Student: The target is PSMG3 from Flustrina, with this sequence: MPEHSEPIQKCVVVNAIPTNLLCQEFEDKYLMIVTQHRKLGTLTLVTEDAALPHSDNVKTYTMQVVLGADNEVTQVIARQFAQTCKVKKPVLVASALKDSSREVVKLICAELDQLQHAESAVSS

The starting minibinder is: PEEEEEQSFFEIVKLLFRLLSPKSLDKKEVEKEIKILVELLKPMYSPDEVEKFVKFLRRIRERQ

Predicted complex (target, then binder):
């Protein structure tokens, strides 16, 4: 039974705002959608950089906006969402937030982490 | 009104799934799907933003 071909998704209320979360793994990339008003918003490709010879304990990421506004805050948020990803692949993050406060982003990251641990969600 | 916006969003997501999937479409179908996606994106994004995204989609499908 090919469960890996279906997206995992849920809708949660985060700080009084309905928030839709969707995660889908592809062969070569991962798709993550986080939306609070049924739009794609800004799509950012997040890739973990190759380790530099002299900076082994520093992980860095490259963010490339591929659709939408080239906004530094949105790129930082996309990186935070992408860091919840459990697979080592480039992550394409679609984010459309009404509230991009630090508190809301933190709560969304927790929900994304929980969603991606789908194997344990039913047993609770 | 909100249902119509949600239907458009789902249409866009479905097209993205097909375009992001490496084996789902041949070259002619890819171009057809891109044209449909462009029309769905135009109300929400500038022409420059849409063109940038189309270049990205073509690049990832070429596996470069």
């Amino acid at each position: 039974m090919p469960e890996h071909s279906e997206p995992i998704q849920k809708c949660v209320v985060v700080n009084a705002i309905p928030t839709n979360l969707l995660c889908q793994e592809f062969e070569d990339k991962y798709l993550m959608i986080v939306t609070q008003h049924r739009k794609l918003g800004t799509l950012t490709l997040v890739t973990e950089d190759a380790a530099l010879p002299h900076s082994d304990n520093v992980k860095t990421y490259t963010m490339q906006v591929v659709l939408g506004a080239d906004n530094e805050v949105t790129q930082v948020i996309a990186r935070q969402f992408a860091q919840t990803c459990k697979v080592k692949k480039p992550v394409l993050v679609a984010s459309a937030l009404k509230d991009s406060s630090r508190e809301v982003v933190k709560l969304i990251c927790a929900e994304l982490d929980q969603l991606q641990h789908a194997e344990s969600a039913v047993s609770s | 009104p909100e249902e119509e916006e949600e239907q458009s969003f789902f249409e866009i997501v479905k097209l993205l799934f097909r375009l992001l999937s490496p084996k789902s479409l041949d070259k002619k179908e890819v171009e057809k799907e891109i044209k449909i996606l462009v029309e769905l994106l135009k109300p929400m994004y500038s022409p420059d933003e849409v063109e940038k995204f189309v270049k990205f989609l073509r690049r990832i499908r070429e596996r470069q």

All structures and binding outcomes here are computed predictions, not measurements. How does the binder fare with F17S+R63K?

Tutor: The pair is predicted to be neutral, so the starting design remains the template, the best design so far and the one each variant is compared with. In the binder's first helix, F17 lies against target P7, L22, Q24 and L31. Serine gives up that packing but forms a hydrogen bond to Q24, which may offset the loss. Binder position 63 has no lasting contact with either side chain.

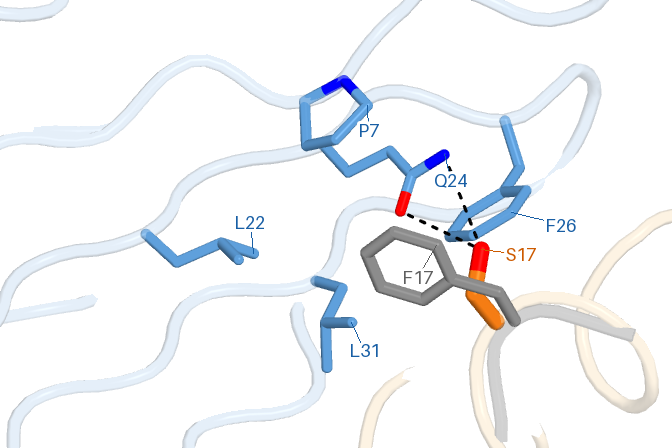
F17S beside target P7, L22, Q24, F26 and L31, with the old side chain gray, the new one orange and target residues blue. In every panel, a dashed line is a polar contact in that particular model; the text counts only contacts that most of the models share.

Student: What about K52I+R63Q?

Tutor: Predicted binding is about the same, and the template stays. K52, in the binder's third helix, donates a hydrogen bond to the backbone of target V65. An isoleucine side chain cannot do that and only grazes target V66, so the bond appears dispensable. Binder position 63 again stays out of the interface.

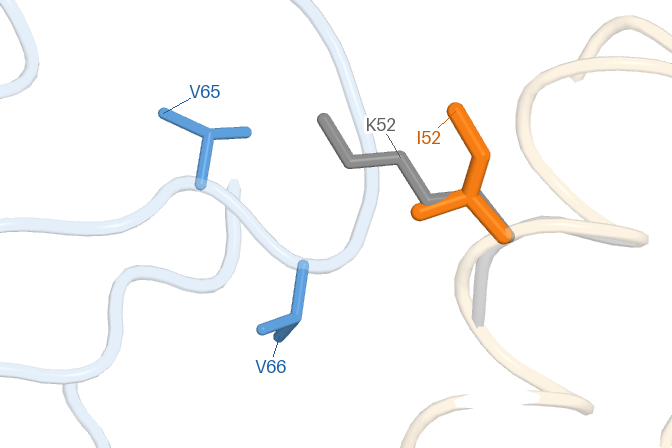
K52I with target V65 and V66.

Student: What does F9L+L16M do?

Tutor: It is predicted to bind more weakly and is dropped. F9, in the binder's first helix, rests against target T35 and the loop residues R38, K39 and L40. The smaller leucine keeps the loop contacts but misses T35. Binder M16 retains leucine's contact with target L40 and adds L43. Reduced coverage at position 9 is a plausible cause, though the two substitutions are not separated.

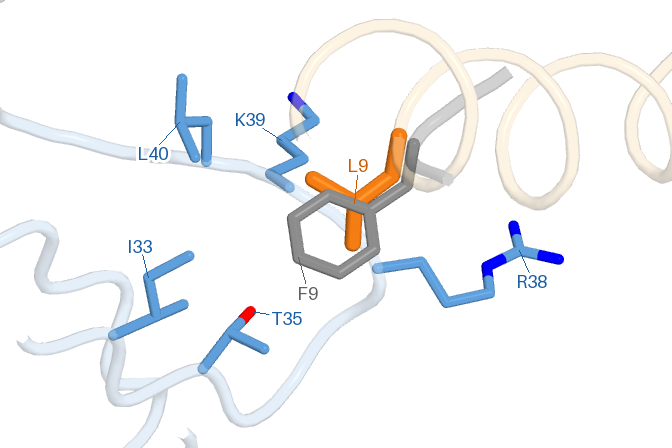
F9L among target I33, T35, R38, K39 and L40.

Student: And F9R+F53I?

Tutor: That variant is a far poorer predicted binder, so it is discarded. Binder R9 hydrogen-bonds to the backbone of target R38 but loses T35 and L40, and it brings a positive charge beside R38 and K39. In the binder's third helix, F53 covers target L43, V66 and L67. Isoleucine packs against L67 alone, although its backbone bonds to that of V66. The new polar contacts probably cannot repay the hydrophobic packing lost at two sites.

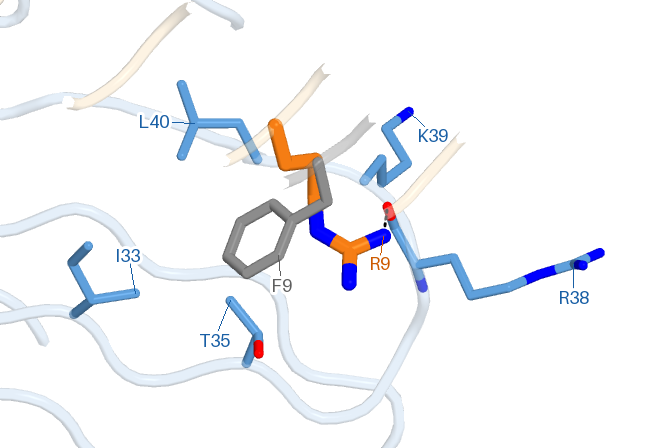
F9R near target I33, T35, R38, K39 and L40.

Student: How does L16S+F53I compare with the template?

Tutor: It is predicted to destabilize the complex greatly and is not kept. Binder I53 again reaches only L67 of phenylalanine's three target partners, while S16 loses target L40 and just brushes L43. The whole binder also shifts, its E6 moving from target R38 to H37. Two large setbacks share F53I, which casts suspicion on it, although neither tests it alone.

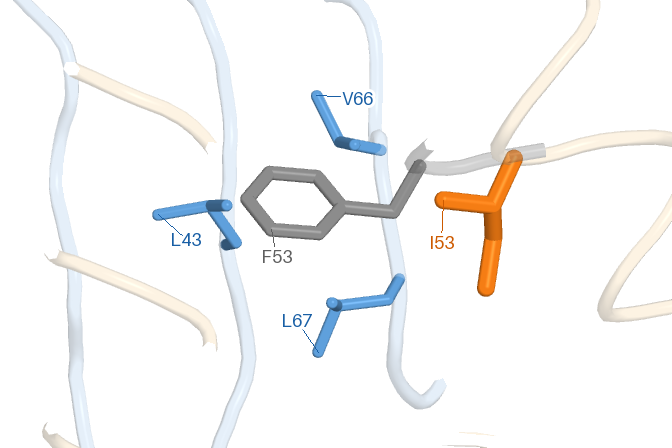
F53I with target L43, V66 and L67.

Student: What happens with E5Q+S21W?

Tutor: The computed effect is neutral, leaving the template unchanged. Binder loop residue 21 touches target F26 as either serine or tryptophan, so the large ring finds no additional steady partner. At binder position 5, only a glancing contact with target R38 disappears.

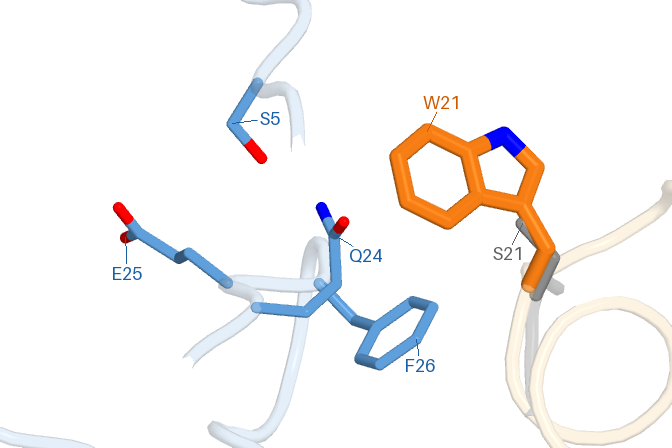
S21W near target S5, Q24, E25 and F26.

Student: What is the prediction for I12F+Y45V?

Tutor: It is computed to be strongly unfavorable and is set aside. Y45, in a binder loop, hydrogen-bonds to the backbone of target G41 and lies against L67 and G68. Valine has neither the reach nor the hydroxyl and keeps only L67. Binder residue 12 still meets target L40 as phenylalanine, but L16 and F17 along the same helix lose contacts. Either the missing tyrosine or the added bulk could be responsible.

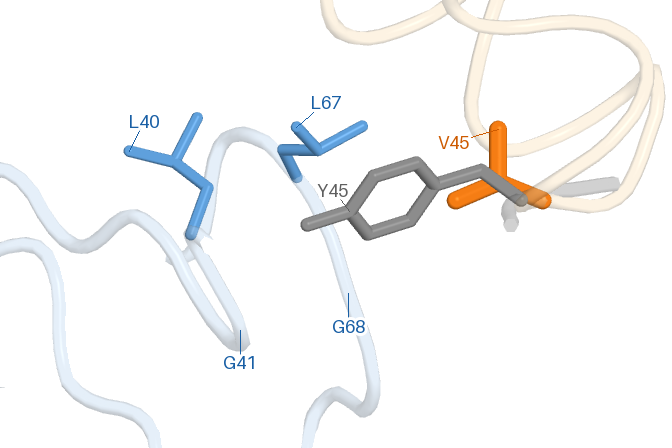
Y45V beside target L40, G41, L67 and G68.

Student: And F9Y+F56L?

Tutor: This pair is predicted to be deleterious, so the template holds. Binder Y9 keeps the target loop contacts but exchanges T35 for I33. In the binder's third helix, F56 spans the target strand residues L45, V66 and L92, whereas leucine reaches only V66. Covering less of that hydrophobic patch is a likely cost, though the hydroxyl at position 9 may also matter.

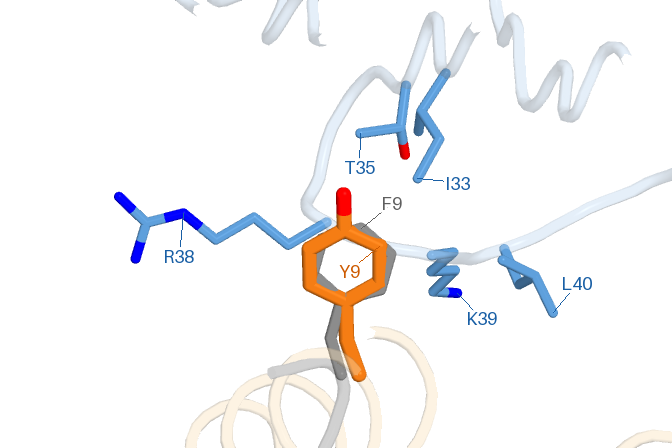
F9Y among target I33, T35, R38, K39 and L40.

Student: What comes of S8T+F17Q?

Tutor: It is predicted to bind more tightly and becomes the template. Binder Q17 gives up the ring's contacts with target P7, L22 and L31, but hydrogen-bonds to Q24 and packs against both Q24 and F26. Serine also bonds to Q24 without a gain, so glutamine's advantage may lie in being long enough to pack as well. Elsewhere, binder I60 picks up target K29 as L20 releases it. Binder T8 makes no regular contact, but an indirect contribution cannot be excluded.

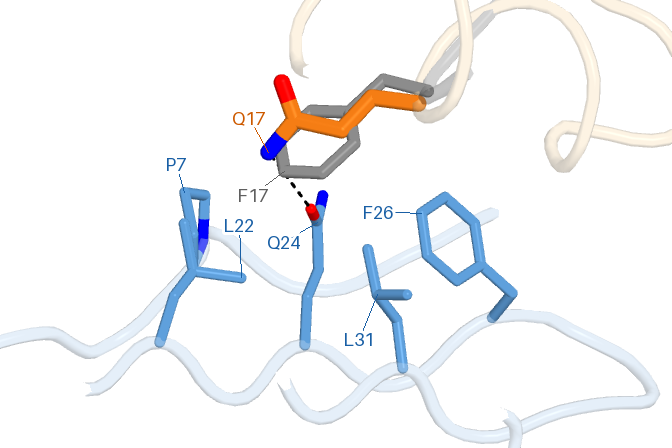
F17Q with target P7, L22, Q24, F26 and L31.

Student: How does L16I+F56W do on that template?

Tutor: It is predicted to be neutral and is not adopted. Binder W56 preserves the contacts with target L45, V66 and L92 and adds K29, suggesting that this patch accepts a larger aromatic ring. Binder L16, which now only skims target L31 and L43, gives way to an isoleucine that meets L40. The added contacts bring no evident benefit.

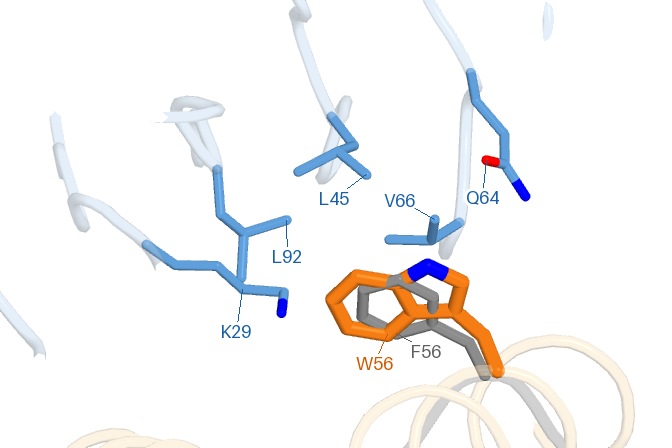
F56W among target K29, L45, Q64, V66 and L92.

Student: What about P1S+E49Q?

Tutor: The pair is computed to be favorable, and both substitutions enter the template. In the binder's third helix, E49 sits against target G68. Glutamine keeps that contact and adds a hydrogen bond to the G68 backbone. A neutral amide can donate such a bond and is generally cheaper to shield from water than a carboxylate, so either property might help. Binder residue 1 stays off the target, though its effect is not isolated.

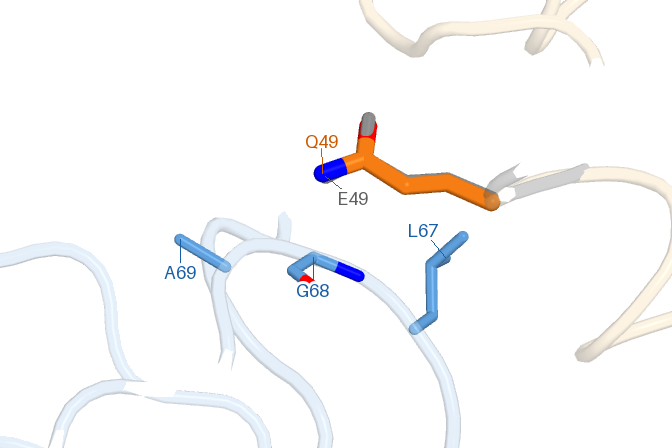
E49Q beside target L67, G68 and A69.

Student: What does E2K+L16I give?

Tutor: No appreciable change in predicted binding, so the template stays. Binder I16 again replaces marginal contacts with packing against target L40, while binder F9 loses target T35 and binder L20 loses target K29. The charge reversal at binder position 2 has no steady partner on the target.

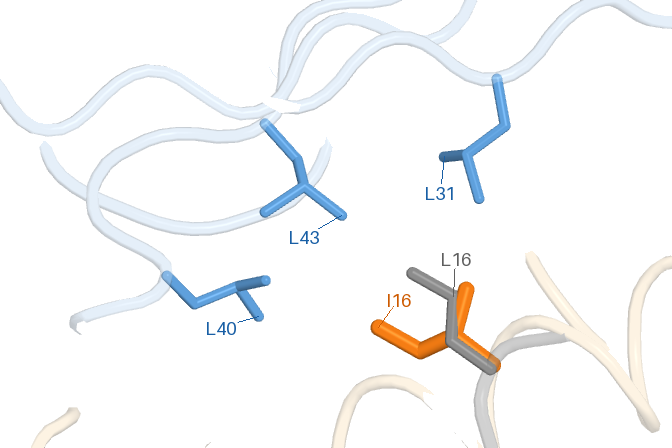
L16I with target L31, L40 and L43.

Student: And K14R+S21A?

Tutor: That is predicted to be neutral and is not carried forward. Binder residue 14 remains positive and outside the interface. Alanine at binder position 21 touches target F26 as serine does, implying that the hydroxyl contributes little.

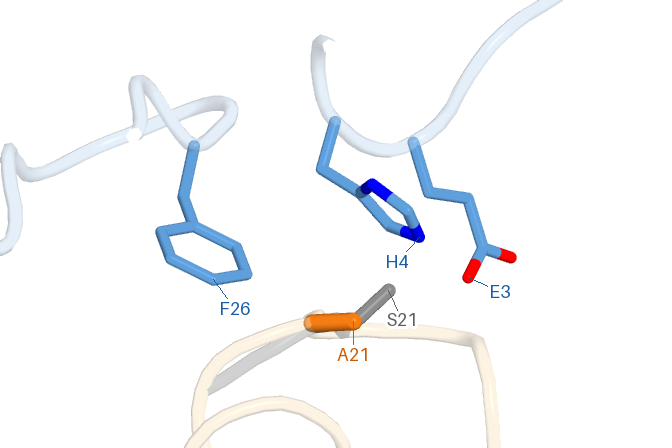
S21A near target E3, H4 and F26.

Student: How does F56E+R63K fare?

Tutor: It is predicted to destabilize the complex and is rejected. Binder E56 gains a hydrogen bond to target Q64 and still touches V66, but loses L45 and L92. R63K makes no lasting contact and also occurs in a neutral variant, so F56E is the likelier cause. Taken with the leucine and tryptophan variants, this suggests that position 56 needs a broad hydrophobic face.

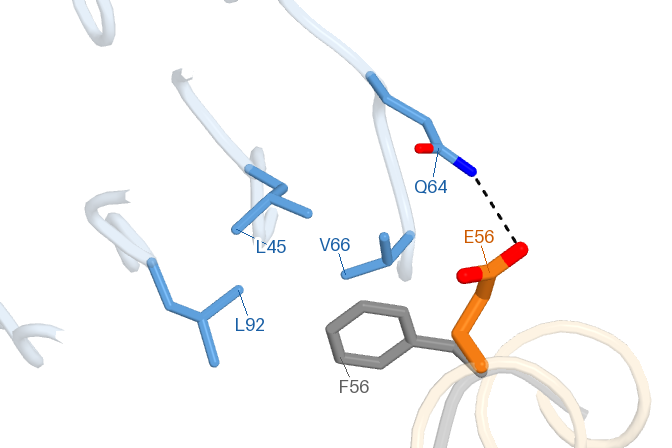
F56E among target L45, Q64, V66 and L92.

Student: What happens with E6D+S21A?

Tutor: Computed binding stays level, and the template is retained. In the binder's first helix, E6 forms a salt bridge with target R38, and the shorter aspartate maintains both the bridge and the packing. Binder A21 still meets target F26, so the interface chemistry is essentially preserved.

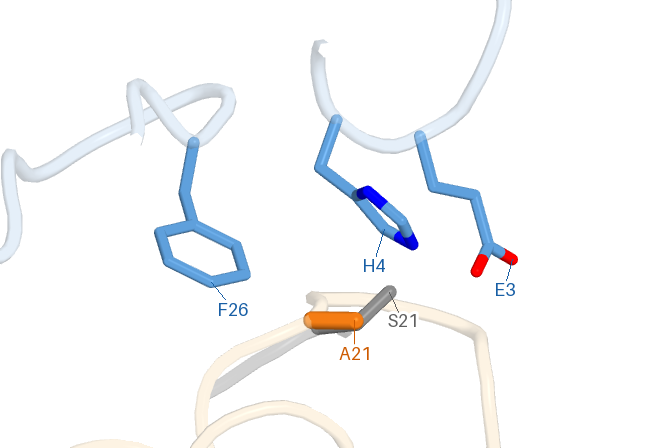
S21A with target E3, H4 and F26.

Student: And S21A+M44G?

Tutor: This variant is also predicted to be neutral and is passed over. Binder A21 keeps its contact with target F26. Position 44, in the binder's second helix, has no persistent target contact before or after. Glycine can loosen a helix, but no such cost shows in this outcome.

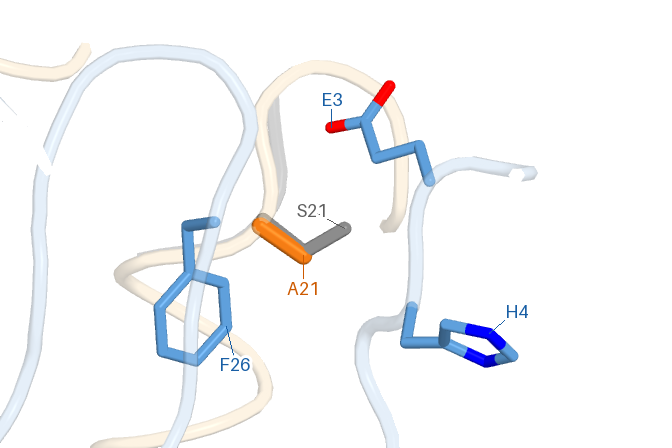
S21A beside target E3, H4 and F26.

Student: What is predicted for L20N+L41Y?

Tutor: It is predicted to bind far more weakly, so the template stands. L20, in the binder's first helix, nestles among target F26, K29, L31 and L92. Polar asparagine keeps F26 and K29 but loses both leucines. In the binder's second helix, L41 touches target L67, and tyrosine loses that contact. A new salt bridge from binder E5 to target K39 apparently cannot make up for the lost hydrophobic packing.

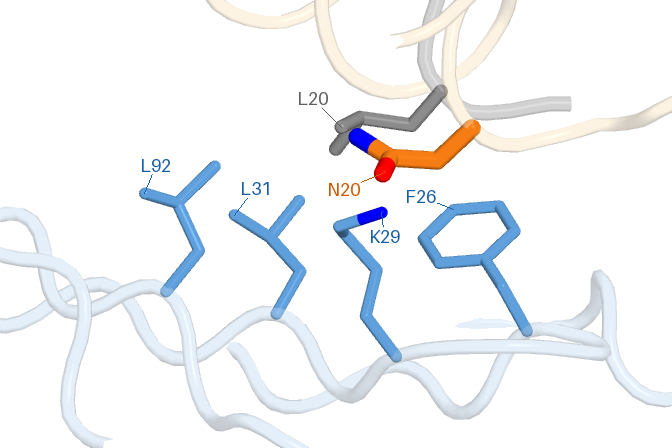
L20N among target F26, K29, L31 and L92.

Student: What about L41V+Q49N?

Tutor: The pair is predicted to be neutral and is not kept. Binder V41 also loses target L67, which points toward L20N, or the bulk of Y41, as the trouble in the previous variant. Binder N49 stays against target G68 without the hydrogen bond. That bond alone therefore does not explain the earlier gain with glutamine; removal of the negative charge would fit both amides.

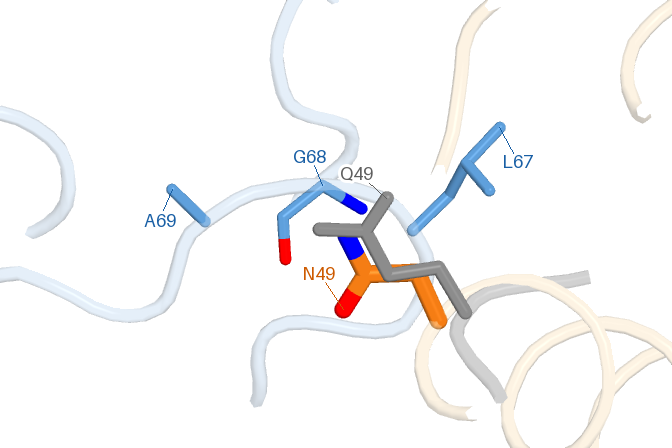
Q49N with target L67, G68 and A69.

Student: Which design is the best overall?

Tutor: The one carrying P1S+S8T+F17Q+E49Q, a far better predicted binder than the start, with a confidently modelled interface. Its sequence is: SEEEEEQTFFEIVKLLQRLLSPKSLDKKEVEKEIKILVELLKPMYSPDQVEKFVKFLRRIRERQ

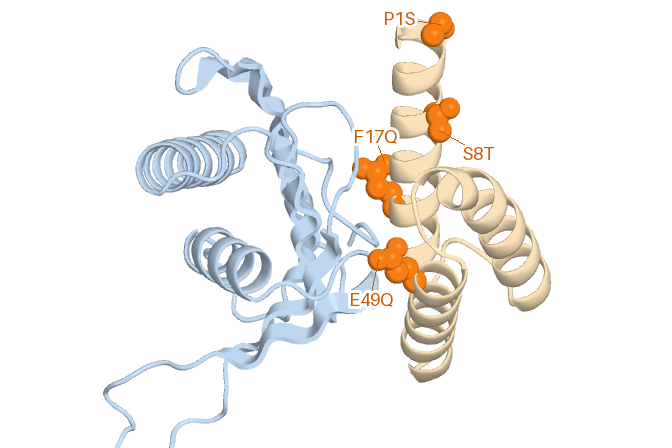
The whole final complex, with the target pale blue, the binder pale orange and side chains that differ from the start as orange spheres.

Student: So what does this target want from a binder?

Tutor: The predictions favor large hydrophobic side chains over the target's strands and adjoining loops. Binder F9 covers target T35 and R38 to L40, binder L20 reaches target L31 and L92, and binder F53 lies across target L43, V66 and L67. Binder position 56 suits phenylalanine or tryptophan over target L45, V66 and L92, while binder Y45 combines packing with a hydrogen bond to the target G41 backbone.

Around these, the predictions favor neutral amides: glutamine at binder position 17, facing target Q24 and F26, and glutamine or asparagine at 49, against target G68. Either acid at binder position 6 pairs with target R38, and binder positions 21, 52 and 63 tolerate the changes tried.

Because the substitutions come in pairs, each assignment is an inference. Still, the predictions argue against shrinking the binder's aromatic residues at 9, 45, 53 and 56, and against putting polar or charged side chains at 9, 20 or 56, even when they offer a new hydrogen bond.